Biochemist: The target is a eukaryotic glutaredoxin: MALAKAKEIVASNPIVVFNKSYCPYCVAVKELLRKLGATYKVIELNTESDGSEIQASLKEWTGQHIVPNVFIGGKHIGGCDDN

The starting antibody Fv, numbered sequentially along each chain, is: VH: EVKLVESGGGLVKLGGSLKLSCAASGFTFDDYVMSWVRQTPEKRLELVAAISLDSSYTYYPDTVKGLFTISRDNAKNTLYLQMSRLKSEDTALYYCTRDLHALFALGLFDYWGQGTSVTVSS VL: DIVLTQSTSSLSASLGDRVTITCRASQDEEIDLSWYQQRPDGTVKLLIYYDSTLASGVPSRFSGSGSGTDYSLTITNLEQEDIATYFCQQISDGYPLTFGGGTKLEIK

This is the structural model for those sequences.
């Protein structure tokens, strides 16, 4: 199940960015994280064989469909779990 | 209290130029993607420009690409929109907007100014 | 482009009523949908994002629902301050961001 895979990636890495390589706004997120000196994991959904299933699972899990979809310390950034 | 205050609108002739400004306060301006959204006389809303934190990325729809230039001065907490070769369809109320999430764009405009009116006449 | 159609341009209701405003996307693309309130004085507020997430400071009598091509904003227990025009907006990975045409709500 793509949801379990997404959760495992998020749990295993301090910062995760779910991305698409052709998205111009996604470049800005990578540059910001590099500027902050952060070690991060990028998942390029458009190159993953199950990328569409992962993205649908992220919508179900976080409420956010669009990329970039960012997790810091296992917490989704930019949604209802920002509390 | 987040505040966005637009200025620089007015009456301008076809083919003319105009520069809009937006003064921001009540938040760390440098941490937010900023945008311009316009509302036509028919009340339709349209995103016309967005700019990243350090100005390294800008976005324009095809309708204004090459005609409008978004910029920001982070030292002055000010957003700008330079408009050139203005057409009648550019007549609108121009809003300064902030993206909801700090640091990167999600296209969620949580604060809007009062708008500044631009009228393009022959 | 993804066109958002708000089929009802104007709507009248009574104080205390429940109203539902609809928004239909022209394509079954994977989008995130937002709702905005524009008051008669021109003040604009974000109400709902990610289809159903309530923005900070928005009363719980506002709610959003929907998926695919069909989305709704529901307002319960209508109050005088709810006189406004309501716009939906979509975000997608591959298409320009667009807004619906708006639904004007009046309280009779």
């Amino acid at each position: 199940m793509a949801l379990a895979k997404a959760k495992e990636i998020v749990a295993s890495n301090p910062i995760v960015v779910f991305n698409k390589s052709y998205c111009p706004y996604c470049v800005a997120v990578k540059e910001l994280l590099r500027k902050l000196g952060a070690t991060y994991k990028v998942i390029e959904l458009n190159t993953e064989s199950d990328g569409s299933e992962i993205q649908a699972s992220l919508k179900e899990w976080t409420g956010q469909h669009i990329v970039p979809n960012v997790f810091i310390g296992g917490k989704h950034i930019g949604g209802c779990d920002d509390n | 209290e987040v505040k966005l205050v637009e200025s620089g609108g007015g009456l301008v002739k076809l083919g003319g130029s105009l520069k809009l400004s937006c003064a921001a306060s009540g938040f760390t301006f440098d941490d937010y993607v900023m945008s311009w959204v316009r509302q036509t006389p028919e009340k339709r809303l349209e995103l016309v420009a967005a700019i990243s934190l350090d100005s390294s990325y800008t976005y324009y729809p095809d309708t204004v690409k090459g005609l409008f230039t978004i910029s920001r001065d982070n030292a002055k907490n000010t957003l700008y929109l330079q408009m050139s070769r203005l057409k009648s369809e550019d007549t609108a109320l121009y809003y300064c907007t902030r993206d909801l999430h700090a640091l990167f764009a999600l296209g969620l405009f949580d604060y809007w100014g009062q708008g500044t009116s631009v009228t393009v006449s022959s | 482009d993804i066109v958002l159609t708000q089929s009802t341009s104007s709507l009248s209701a009574s104080l205390g009523d429940r109203v539902t405003i609809t928004c239909r996307a022209s394509q079954d693309e994977e989008i995130d949908l937002s709702w905005y309130q524009q008051r008669p004085d021109g003040t604009v507020k974000l109400l709902i994002y990610y289809d159903s997430t309530l923005a900070s400071g928005v009363p719980s009598r506002f709610s959003g629902s929907g998926s695919g091509t069909d989305y709704s904003l529901t307002i319960t227990n209508l109050e005088q301050e709810d006189i406004a025009t309501y716009f939906c907006q979509q975000i997608s990975d591959g298409y320009p961001l667009t807004f619906g045409g708006g639904t004007k709500l009046e309280i009779k």

Structural biologist: All structures and binding effects here are computed, and would take experiments to confirm.

Biochemist: The first mutant has asparagine in place of VH His101, a CDR-H3 residue lying against target Ile77 and Gly78. Is predicted binding weaker or stronger?

Structural biologist: Neither, so histidine stays. Asparagine only grazes those residues, suggesting that the histidine's packing adds little.

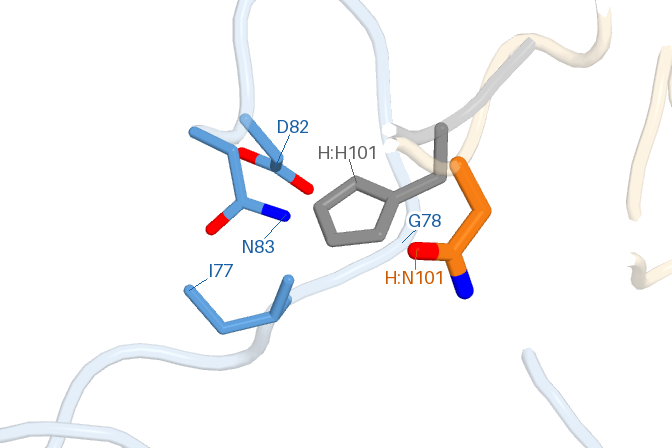
Asparagine in place of VH His101 near target Ile77 and Gly78, with the old side chain gray, the new orange and the target blue. Dashes in these pictures mark polar contacts in a single prediction; only those that persist from model to model count as bonds in the text.

Biochemist: VL Asp32, in CDR-L1, forms a salt bridge with target Lys59, packs along Gln64 to Ile66 and hydrogen-bonds to the His65 and Ile66 backbone. Is asparagine in its place expected to enhance or reduce affinity?

Structural biologist: To reduce it. Asparagine keeps those hydrogen bonds and adds one to target Gly63, but loses the salt bridge and Ile66 packing. The charge probably matters.

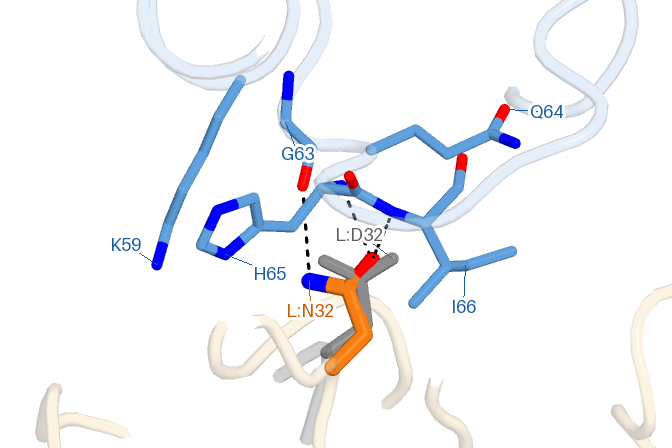
Asparagine in place of VL Asp32, with target Lys59, His65 and Ile66.

Biochemist: Next come phenylalanine in place of VH His101, glutamine in place of VH Ala105, isoleucine in place of VH Leu106 and proline in place of VL Glu30. Ala105 has no steady contact, Leu106 brushes the target around Ile66, and Glu30 hydrogen-bonds to target His65. Do we lose affinity?

Structural biologist: No, we're predicted to gain it, and this becomes the working design. VH Phe101 covers target Gly78 and Gly79, VH Gln105 meets Ile66, VH Ile106 meets Tyr25, and VL Pro30 rests on Gln55 and His65. The VL Ile31 backbone also bonds to target His65. Broader packing may explain it, but no single replacement can take the credit.

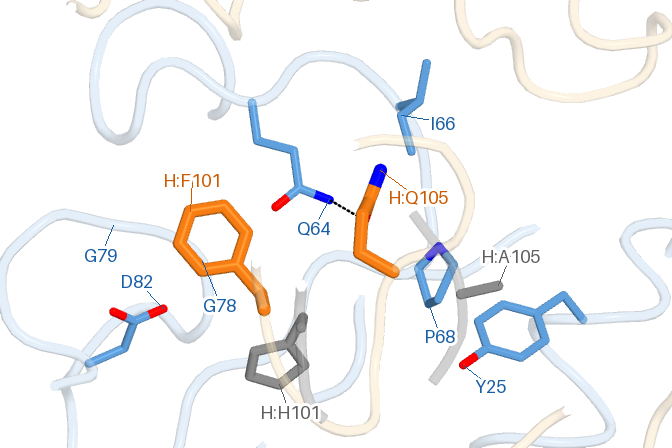
Phenylalanine in place of VH His101 and glutamine in place of VH Ala105, with target Ile66, Gly78 and Gly79.

Biochemist: VL Tyr49, in the framework, just skims target Gly78. How does leucine in its place stack up against the working design?

Structural biologist: Behind it in predicted binding. Leucine has no steady target contact, though losing so faint a touch hardly explains the drop.

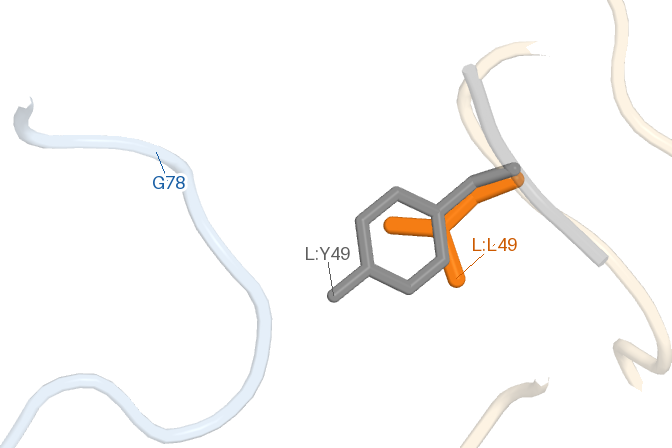
Leucine in place of VL Tyr49, near target Gly78.

Biochemist: Does aspartate in place of that same VL Tyr49 raise, lower or preserve binding?

Structural biologist: It lowers predicted binding sharply. Aspartate hydrogen-bonds to the target Cys80 backbone, but the pose shifts. Despite other new contacts, VH Tyr57 leaves target Tyr25 and Ala28, and VL Ile31 loses its bond to His65. The tyrosine may help hold the original arrangement.

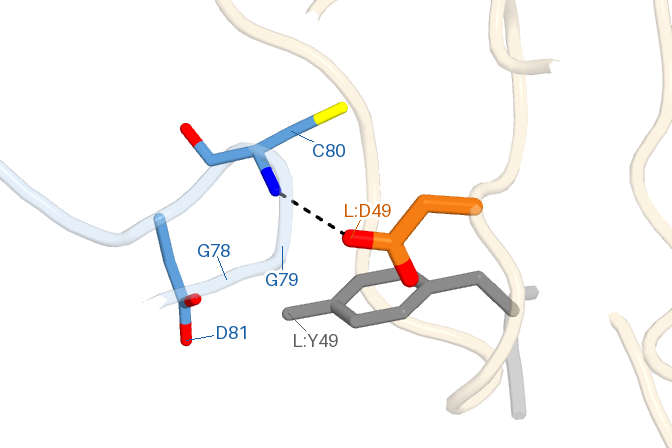
Aspartate in place of VL Tyr49, with target Gly78 through Asp81.

Biochemist: VH Asp110, in CDR-H3, has no steady target contact. Would the Fv bind better or worse with alanine in its place?

Structural biologist: Better, by prediction, so it joins the working design. Alanine makes no steady contact either, but the VH Phe104 backbone gains a hydrogen bond to target Tyr25. Perhaps the loop settles differently without the charge.

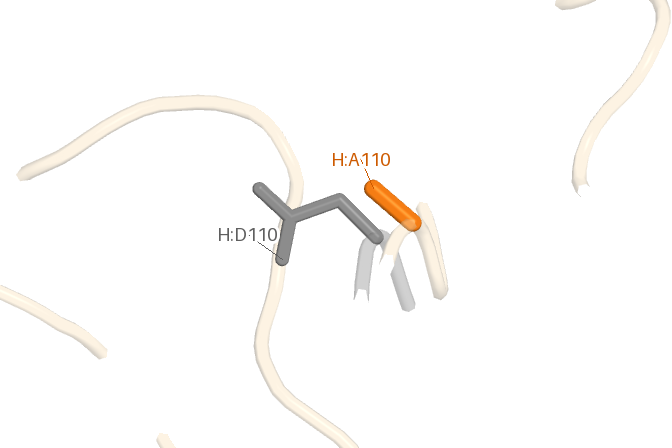
Alanine in place of VH Asp110, with no target residue close enough to draw.

Biochemist: Now take arginine in place of VH Ser56, glutamate in place of VL Asp32, serine in place of VL Asp51 and valine in place of VL Ile91. Ser56 grazes target Lys35, both aspartates pair with Lys59, and Ile91 lies against Ile66. Weaker or stronger?

Structural biologist: Much weaker in the prediction, with no reliable placement on the target. Disturbing both partners of Lys59 is a plausible cause, but the replacements can't be separated.

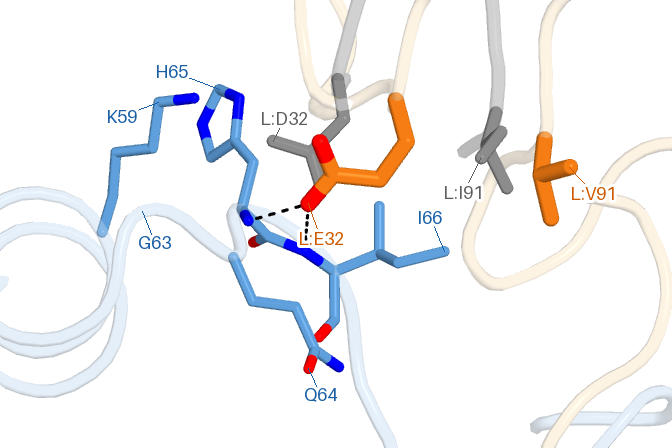
Glutamate in place of VL Asp32 and valine in place of VL Ile91, with target Lys59 and Ile66.

Biochemist: VH Tyr57, in CDR-H2, rests on target Pro24, Tyr25 and Ala28. Should isoleucine in its place enhance or reduce affinity?

Structural biologist: It's expected to reduce it. Isoleucine reaches only Ala28, and VH Phe104 loses its bond to Tyr25, although CDR-H3 picks up target Leu32. A branched side chain seems unable to span this helical patch.

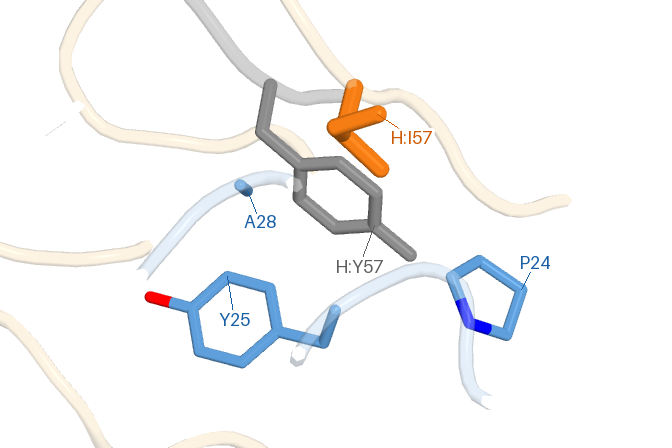
Isoleucine in place of VH Tyr57, with target Pro24, Tyr25 and Ala28.

Biochemist: With phenylalanine in place of VH Tyr57, over that same patch, do we lose affinity?

Structural biologist: No, predicted affinity is about the same, and tyrosine stays. Phenylalanine preserves the packing, so the ring appears to matter more than the hydroxyl.

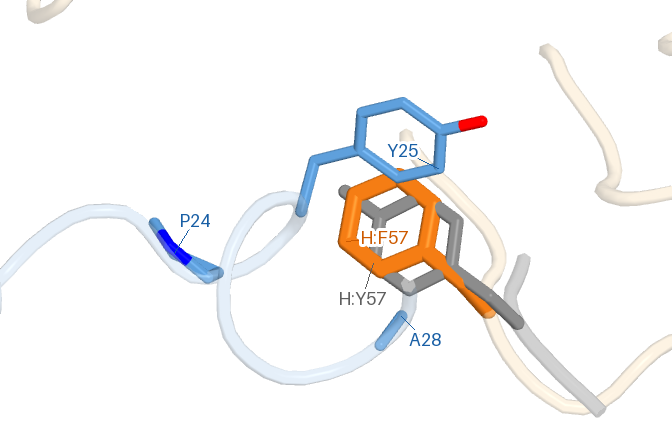
Phenylalanine in place of VH Tyr57, with target Pro24, Tyr25 and Ala28.

Biochemist: VL Tyr50, in CDR-L2, lies on target Gly63 and Gln64, hydrogen-bonding to Gln64 and the Gly78 backbone. How does valine in its place compare with the working design?

Structural biologist: Far behind in modelled binding. Valine keeps only Gly63. VL Asp32 also loses its Lys59 salt bridge and Ile66 backbone bond, and VL Ile31 its bond to His65. The tyrosine probably both bridges the target's loops and steadies its own neighbors.

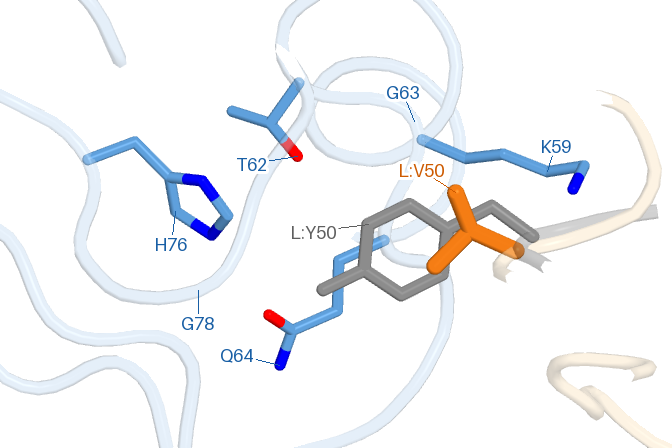
Valine in place of VL Tyr50, with target Gly63, Gln64 and Gly78.

Biochemist: Consider threonine in place of VH Tyr57, glycine in place of both VH Phe101 and VL Asp32, and phenylalanine in place of VL Ile91. The originals contact the target's Pro24 patch, Gly78 and Gly79, Lys59 and the His65 loop, and Ile66, respectively. Is binding raised, lowered or preserved?

Structural biologist: Predicted to be greatly lowered, and the modelled complex is too uncertain to read. Removing rings and a charge together could be responsible, as could crowding at Ile66.

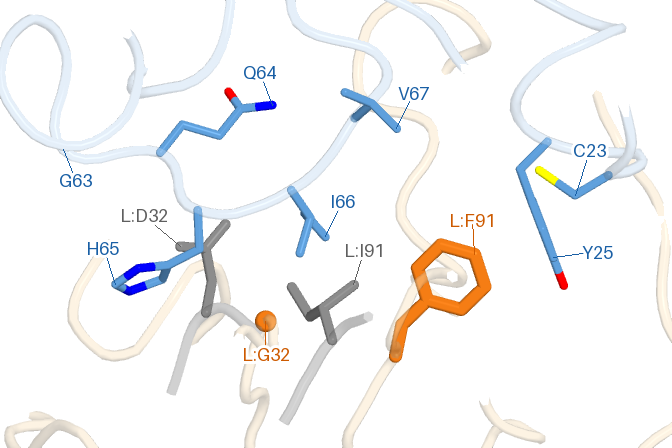
Glycine in place of VL Asp32 and phenylalanine in place of VL Ile91, with target His65, Ile66 and Val67.

Biochemist: VH Val33, in CDR-H1, lightly brushes target Tyr25. Is binding better or worse with alanine in its place?

Structural biologist: Computed to be better, and the working design takes it. Alanine has no steady target contact, so the contacts don't explain the gain. It might leave Tyr25 more room.

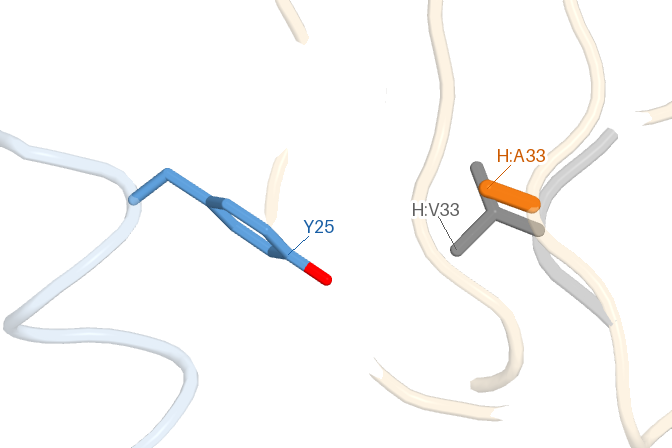
Alanine in place of VH Val33, near target Tyr25.

Biochemist: Now asparagine in place of VH Asp54, phenylalanine in place of VH Tyr57, aspartate in place of VL Ile91 and proline in place of VL Gly94. Asp54 skims target Leu32 and Lys35, Tyr57 covers the Pro24 patch, Ile91 meets Ile66, and Gly94 grazes Tyr22. Weaker or stronger?

Structural biologist: Predicted to be far weaker. VH Asn54 skims only Leu32, VH Phe57 keeps its packing, VL Asp91 still meets Ile66, and VL Pro94 has no steady contact. Phenylalanine alone was neutral earlier, which points toward the others. A charge against hydrophobic Ile66 is suspect, but untested alone.

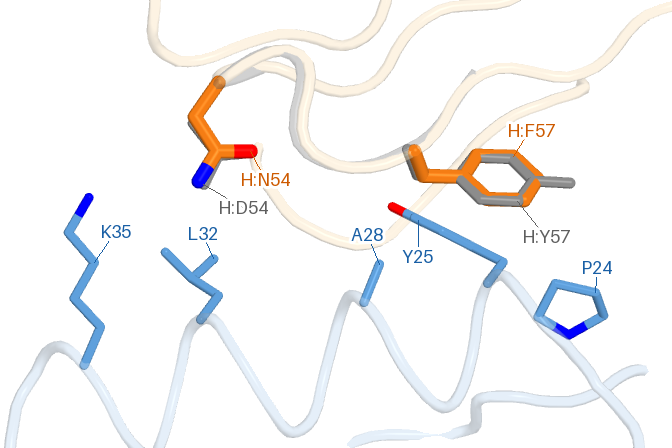
Phenylalanine in place of VH Tyr57 and asparagine in place of VH Asp54, with target Tyr25, Ala28, Leu32 and Lys35.

Biochemist: VL Tyr49 now just brushes target Cys80. Is isoleucine in its place expected to enhance or reduce affinity?

Structural biologist: To reduce it greatly. Isoleucine makes no steady contact, and target Tyr25 exchanges VH Phe104 and Ile106 for VH Gln105. Taken with leucine and aspartate, this suggests the tyrosine supports the surrounding loops.

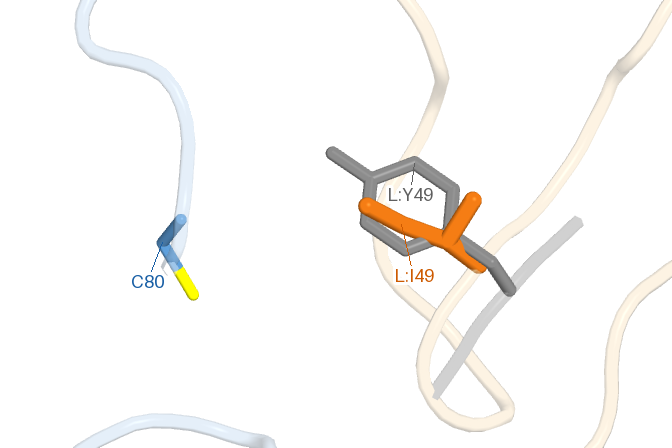
Isoleucine in place of VL Tyr49, near target Cys80.

Biochemist: VH Leu103, in CDR-H3, sits against target Ile77. With asparagine in its place, do we lose affinity?

Structural biologist: Yes, predicted affinity falls steeply. Asparagine leaves Ile77 and only grazes target Leu32. VH Phe104 and Ile106 find other contacts, but both lose Tyr25, and Phe104 loses Val70. A polar amide probably can't anchor the loop on this nonpolar surface.

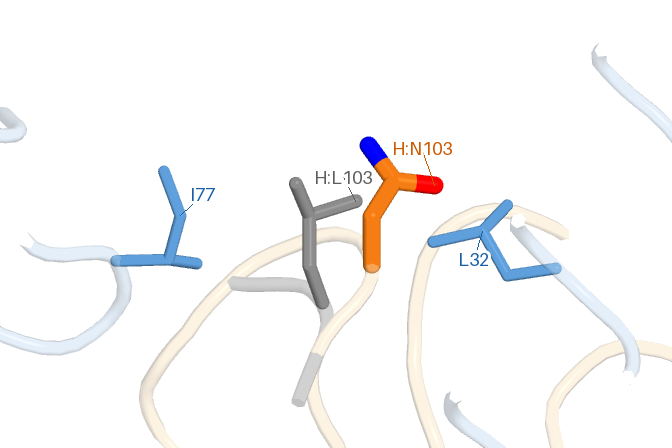
Asparagine in place of VH Leu103, with target Leu32 and Ile77.

Biochemist: Which design is best overall?

Structural biologist: The one with VH Ala33, Phe101, Gln105, Ile106 and Ala110, plus VL Pro30. Its interface is confidently modelled, and it's predicted to bind far better than the start: VH: EVKLVESGGGLVKLGGSLKLSCAASGFTFDDYAMSWVRQTPEKRLELVAAISLDSSYTYYPDTVKGLFTISRDNAKNTLYLQMSRLKSEDTALYYCTRDLFALFQIGLFAYWGQGTSVTVSS VL: DIVLTQSTSSLSASLGDRVTITCRASQDEPIDLSWYQQRPDGTVKLLIYYDSTLASGVPSRFSGSGSGTDYSLTITNLEQEDIATYFCQQISDGYPLTFGGGTKLEIK

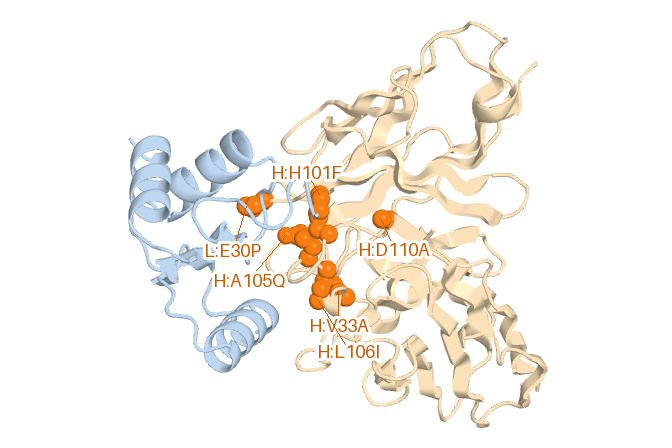
The final complex, with the target pale blue, the binder pale orange and side chains that differ from the start as orange spheres.

Biochemist: What does this target want from a binder?

Structural biologist: On the VH side, the predictions favor nonpolar packing: an aromatic ring at 57 over target Pro24, Tyr25 and Ala28, leucine at 103 against Ile77, and phenylalanine at 104 on Val29, Val70 and Ile77, though that position was never varied. VH Phe101, Gln105 and Ile106 and VL Pro30 are supported only as a group. Alanine is favored at VH 33 and 110, apparently indirectly.

On the VL side, they favor aspartate at 32 for target Lys59 and the His65 and Ile66 backbone, and tyrosine at 50 linking Gln64 to Gly78. VL Asp51 on Lys59, Asp93 on Lys20 and Ile91 on Ile66 complete the interface, though none was tested alone.

They argue against neutralizing VL Asp32, shrinking VL Tyr50, making VH 103 polar, losing the ring at VH 57, or replacing VL Tyr49, however little it touches the target.